The starting design was a nanobody that sat against strands and neighbouring loops of an FeS-binding protein from an Omnitrophica bacterium. All structures and binding outcomes here were predicted by computer, not measured.

Target: MQEIKIELFIPGEFKDEPIICDMIKNFKVSMKIVEASFSTESGWAYLILSGEDDEINRVFDFLRKKGINVEVREK

Starting nanobody: QVQLQESGGGLVQPGGSLRLSCSASGSTSNILVMGWYRQALGKQRELVANIFGRNGTRYIDSVKGRFTISRDNAKNMVYLQMNSLKPEDTAVYFCNARVSRGDSNIITDDYWGQGTQVTVSS

Residues are numbered sequentially along each chain, not by an antibody scheme. The binder's Val33 (CDR1) and Phe52 (CDR2) lay against target Phe9, while Arg58 (CDR2) formed a salt bridge with target Glu35 and leaned on target Trp44. In CDR3, Arg98 paired with target Glu7 and Glu71, and Asn105 and Ile107 made backbone hydrogen bonds with target Val70. This design was the first parent.

Changing binder Arg54 to Ser and Ile107 to Arg was predicted to destabilize the complex. Arg54 had only grazed target Glu13, whereas Ile107 had packed against target Phe9, Val70 and Glu71. The variant had no reliable pose, but a charged group plausibly suited that largely nonpolar patch poorly.

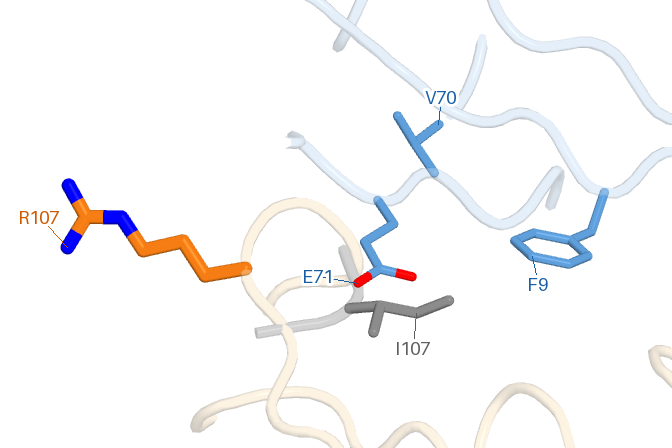
Ile107 to Arg on the parent's pose near target Phe9, Val70 and Glu71, with the old side chain gray, the new one orange and target residues blue. The close-ups each come from a single predicted structure, whose polar contacts are dashed; the text follows the consensus of the predictions, so the two can differ.

Phe52 to Met with Gly56 to Lys gave a predicted loss of stability. Phe52 had rested on target Phe9, Ile10 and Ser42, and Gly56 had skimmed target Pro11, Glu41 and Ser42. The new contacts were uncertain; losing the ring or crowding the glycine's space could each have hurt.

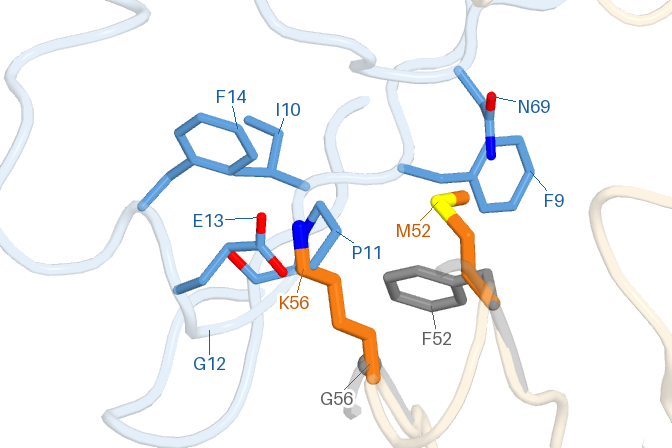
Phe52 to Met and Gly56 to Lys on the parent's pose, beside target Phe9 through Phe14.

The next variant, Asn50 to Tyr and Arg98 to Tyr, was predicted to destabilize the complex. It could not be placed with confidence. Asn50 had hardly reached target Phe9, so losing Arg98's salt bridges to target Glu7 and Glu71 seemed the likelier cause.

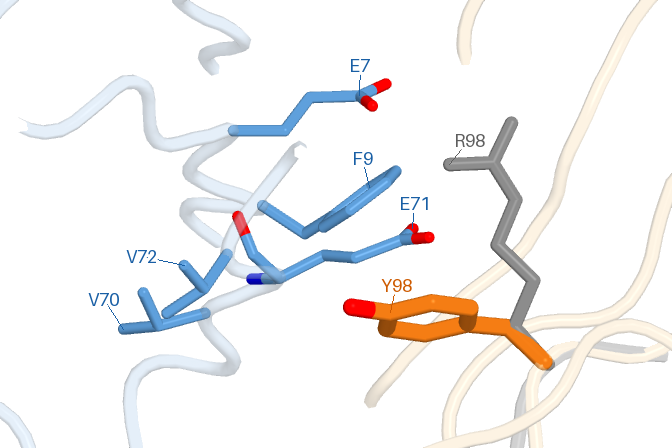
Arg98 to Tyr on the parent's pose, near target Glu7, Phe9 and Glu71.

With Arg54 changed to Trp and Arg58 to Tyr, the complex was predicted to be less stable. No dependable pose emerged. Position 54 had been peripheral, but at 58 a neutral tyrosine could not reproduce the charge pairing with target Glu35.

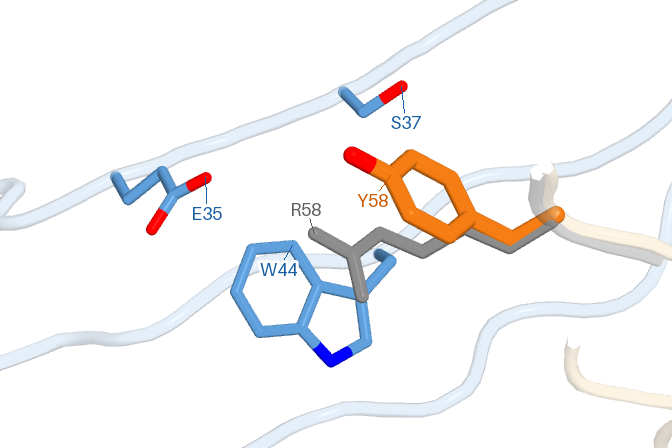
Arg58 to Tyr on the parent's pose, by target Glu35, Ser37 and Trp44.

Arg54 to Ile and Asn105 to Phe together lowered the predicted stability. Asn105 had nestled against target Arg64 and Ile68 and hydrogen-bonded to the latter's backbone. A phenyl ring cannot make that bond, which may have mattered, although the variant's placement was unresolved.

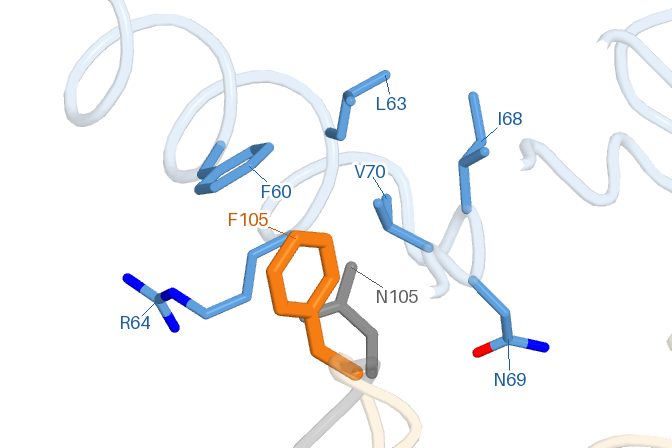
Asn105 to Phe among target Arg64, Ile68, Asn69 and Val70.

Pairing Gly56 to Trp with Ile106 to Leu was predicted to destabilize the complex. Both original residues had made only glancing contact, Ile106 with target Arg64 and Val70, and no trustworthy pose explained the result. As with lysine earlier, a large side chain at 56 may have lacked room or distorted CDR2.

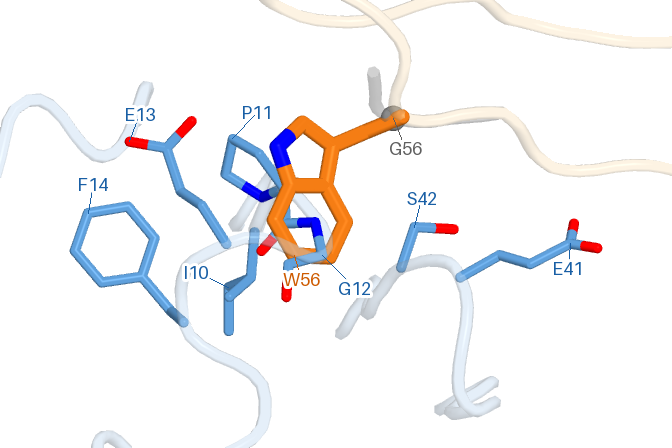
Gly56 to Trp on the parent's pose, near target Pro11, Glu41 and Ser42.

For Arg54 to Tyr with Arg58 to Ile, the prediction was a less stable complex. The binding geometry was uncertain, but a short, branched isoleucine offered target Glu35 no charge partner and perhaps covered target Trp44 less well.

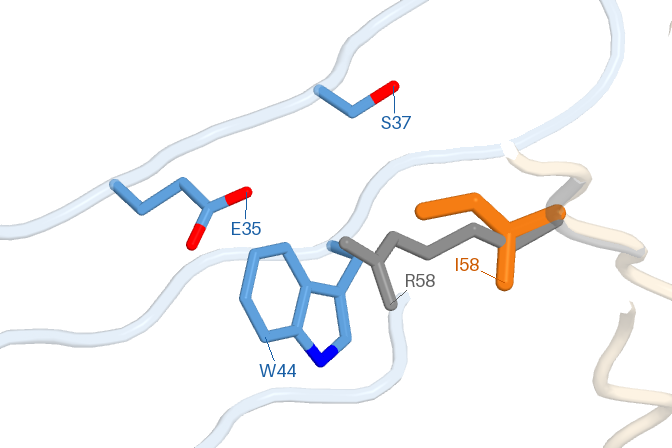
Arg58 to Ile on the parent's pose, with target Glu35, Ser37 and Trp44.

Arg58 to Leu and Ile107 to Leu were predicted to destabilize the complex. The first removed the salt bridge to target Glu35, and the second altered the branching of a side chain that had fitted against target Phe9 and Val70. There was no reliable pose, and the two effects could not be separated.

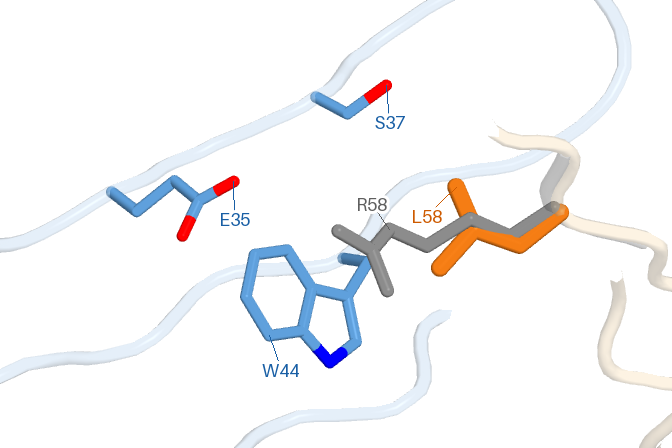
Arg58 to Leu on the parent's pose, facing target Glu35, Ser37 and Trp44.

Phe52 to Trp and Gly53 to Asp were predicted to stabilize the complex, and this variant became the parent. Trp52 kept the contact with target Phe9, reached target Trp44 and hydrogen-bonded to the backbone of target Ile10, as an indole can and a phenyl ring cannot. Where Gly53 had only brushed the surface, Asp53 packed against target Pro11 and bonded to the backbone of target Gly12. Nearby, binder Asn55 met target Glu41 and took over from binder Thr57 in bonding to target Ser42. Either change, or both, could have supplied the gain.

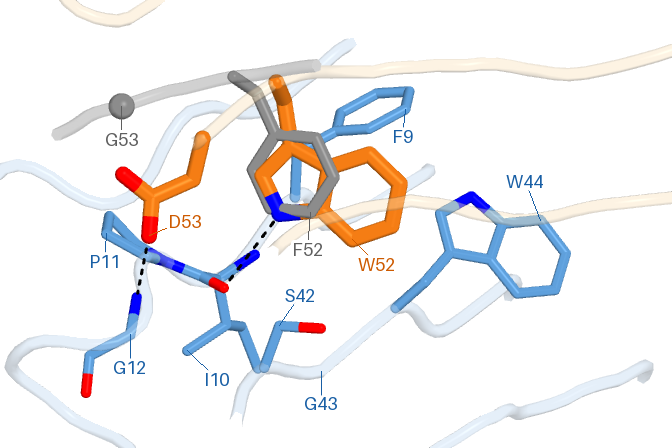
Phe52 to Trp and Gly53 to Asp, with target Phe9 through Gly12 and Ser42 through Trp44.

Changing Arg58 to His and Asn105 to Pro was predicted to destabilize the complex severely. The variant had no credible pose. Histidine is shorter than arginine and mostly neutral, probably a poor partner for target Glu35. Proline lacks both asparagine's amide and a backbone NH, so it may have disrupted the bonding to target Ile68 and Val70.

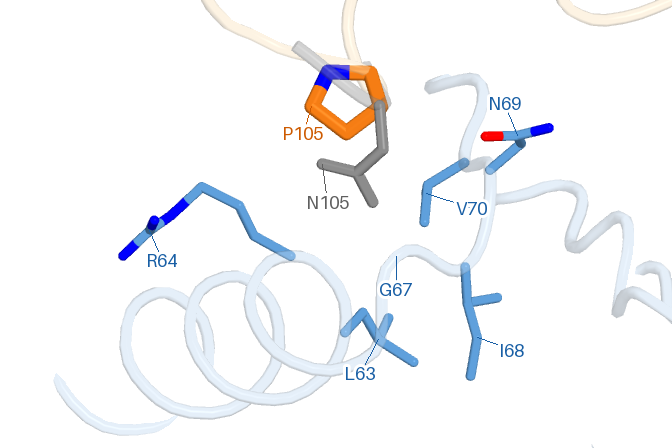
Asn105 to Pro on the parent's pose, near target Arg64, Ile68 and Val70.

Leu32 to Ala with Asn50 to His raised the predicted stability, and both changes were kept. Ala32 still touched target Asn69 despite its smaller size. His50 packed against target Phe9, which asparagine had scarcely reached. Binder Asn105 also gained a hydrogen bond to target Asn69, and binder Ile107 gained contact with the same residue. Better coverage of the aromatic ring, or more room for CDR3, might have been responsible.

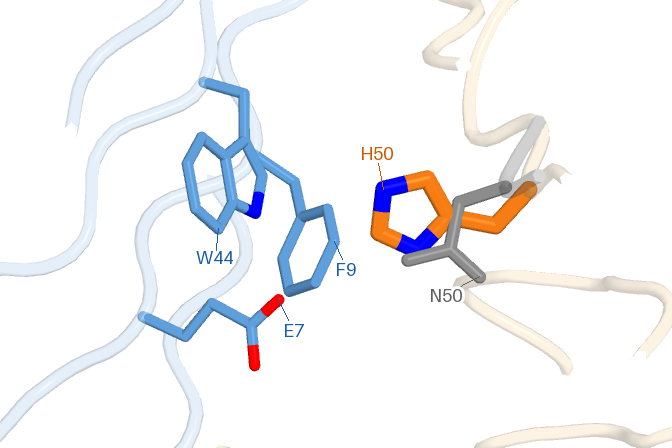
Asn50 to His beside target Glu7, Phe9 and Trp44.

The variant carrying Ser100 to Asn and Asp110 to Arg was predicted to stabilize the complex and became the parent. Asn100 turned a marginal contact with target Asn69 into a hydrogen bond. Asp110 had held a negative charge near target Glu71, and Arg110 replaced that likely repulsion with a salt bridge. Together these gains apparently outweighed the new arginine's closeness to target Arg73.

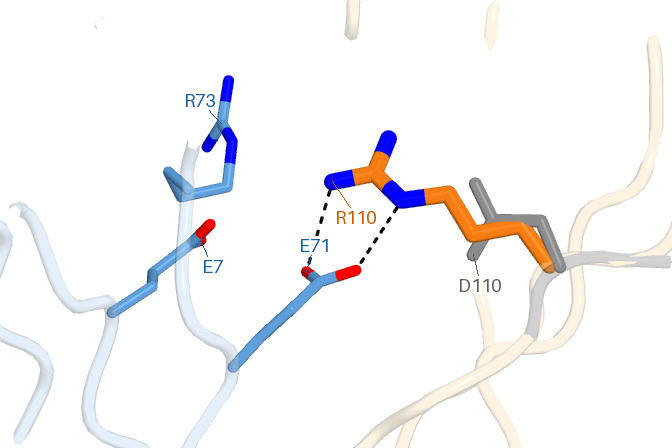
Asp110 to Arg near target Glu7, Glu71 and Arg73.

With Arg58 changed to Asn and Asp103 to Glu, predicted stability fell. Asn58 still touched target Trp44 and hydrogen-bonded to target Ser37, but the salt bridge to target Glu35 was gone, and binder His50 lost its packing against target Phe9. Position 103 only grazed target Arg64 in either form, which pointed to 58 as the likelier cause.

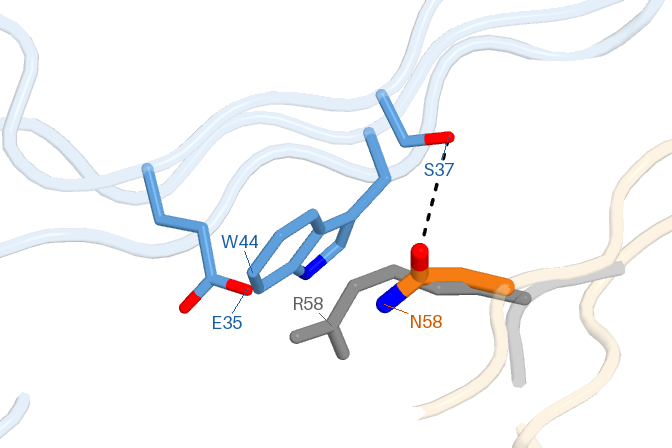
Arg58 to Asn with target Glu35, Ser37 and Trp44.

Asn105 to Glu combined with Arg110 to Lys was predicted to destabilize the complex. Glu105 kept the backbone pairing with target Val70 and added contact with target Arg64, but lost the hydrogen bond to target Asn69. Lys110 retained the salt bridge to target Glu71 and was no longer close to target Arg73, so the missing amide at 105 was the more evident suspect.

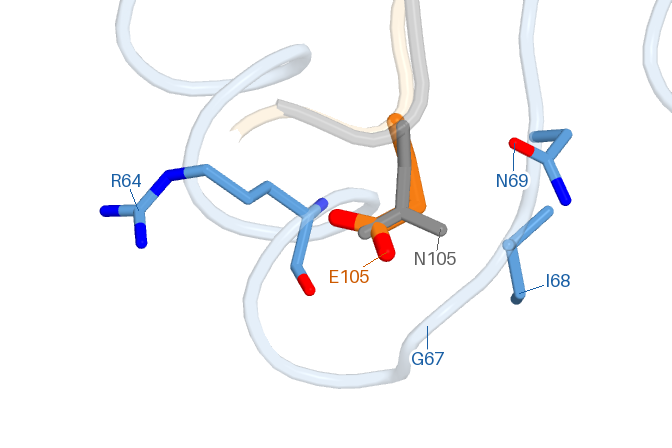
Asn105 to Glu among target Arg64, Gly67, Ile68 and Asn69.

Trp52 to Glu and Ile107 to Val brought a large predicted destabilization. Glu52 touched target Phe9 and Pro11 but gave up target Trp44 and the bond to target Ile10. CDR2 appeared to shift, with binder Asp53 leaving target Pro11 and Gly12 for target Asn69. The smaller Val107 held its backbone bond to target Val70 but no longer reached target Phe9 or Asn69.

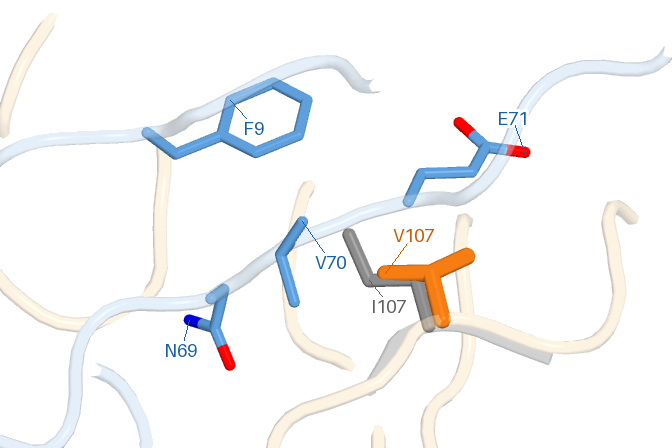
Ile107 to Val against target Phe9, Asn69, Val70 and Glu71.

Changing Trp52 to Phe and Arg58 to Phe was predicted to destabilize the complex strongly. Phe52 resumed its starting contacts, losing target Gly43, Trp44 and the hydrogen bond to target Ile10. Phe58 lay against target Ser37 and Trp44 with no salt bridge. Aromatic packing alone seemed unable to replace the polar interactions.

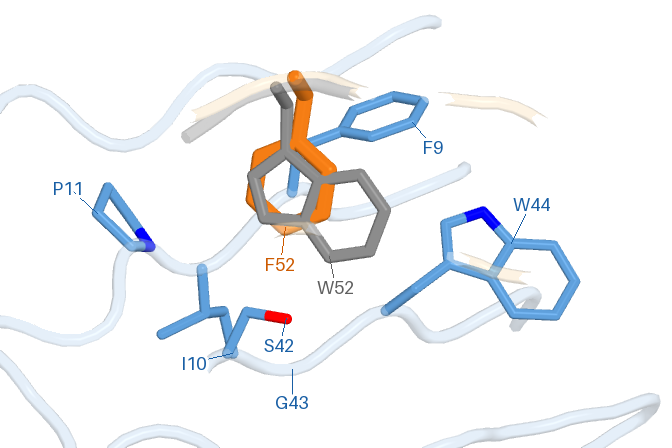
Trp52 to Phe near target Phe9, Ile10, Ser42 and Trp44.

The best design carried Leu32 to Ala, Asn50 to His, Phe52 to Trp, Gly53 to Asp, Ser100 to Asn and Asp110 to Arg. Its complex was predicted to be far more stable than the starting one, with a confidently modelled interface.

Final nanobody: QVQLQESGGGLVQPGGSLRLSCSASGSTSNIAVMGWYRQALGKQRELVAHIWDRNGTRYIDSVKGRFTISRDNAKNMVYLQMNSLKPEDTAVYFCNARVNRGDSNIITDRYWGQGTQVTVSS

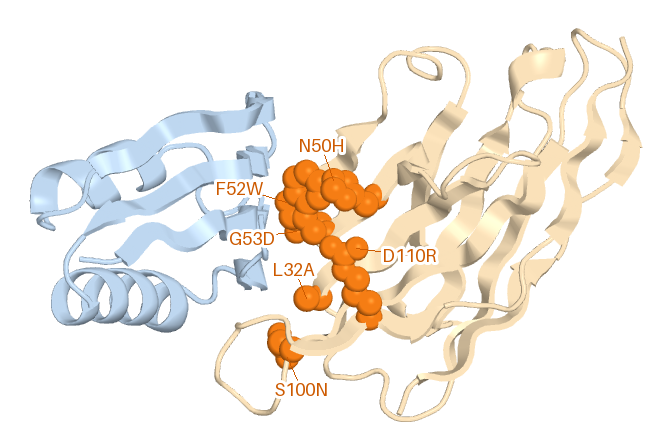
The whole final complex, with the target pale blue, the binder pale orange and side chains that differ from the start as orange spheres.

Because changes came in pairs, preferences at single positions remained inferences. The predictions favored surrounding target Phe9 with binder Val33, His50, Trp52 and Ile107, with Trp52 and Asp53 also hydrogen-bonding to the target backbone. They favored arginines facing the target's glutamates: binder Arg58 for Glu35, Arg98 for Glu7 and Glu71, and Arg110 for Glu71. Around target Asn69, they favored a small side chain at binder position 32 and amides at 100 and 105. They went against variants that replaced binder Arg58, Arg98, Asn105 or Ile107, put bulk at Gly56, or gave up the indole at 52.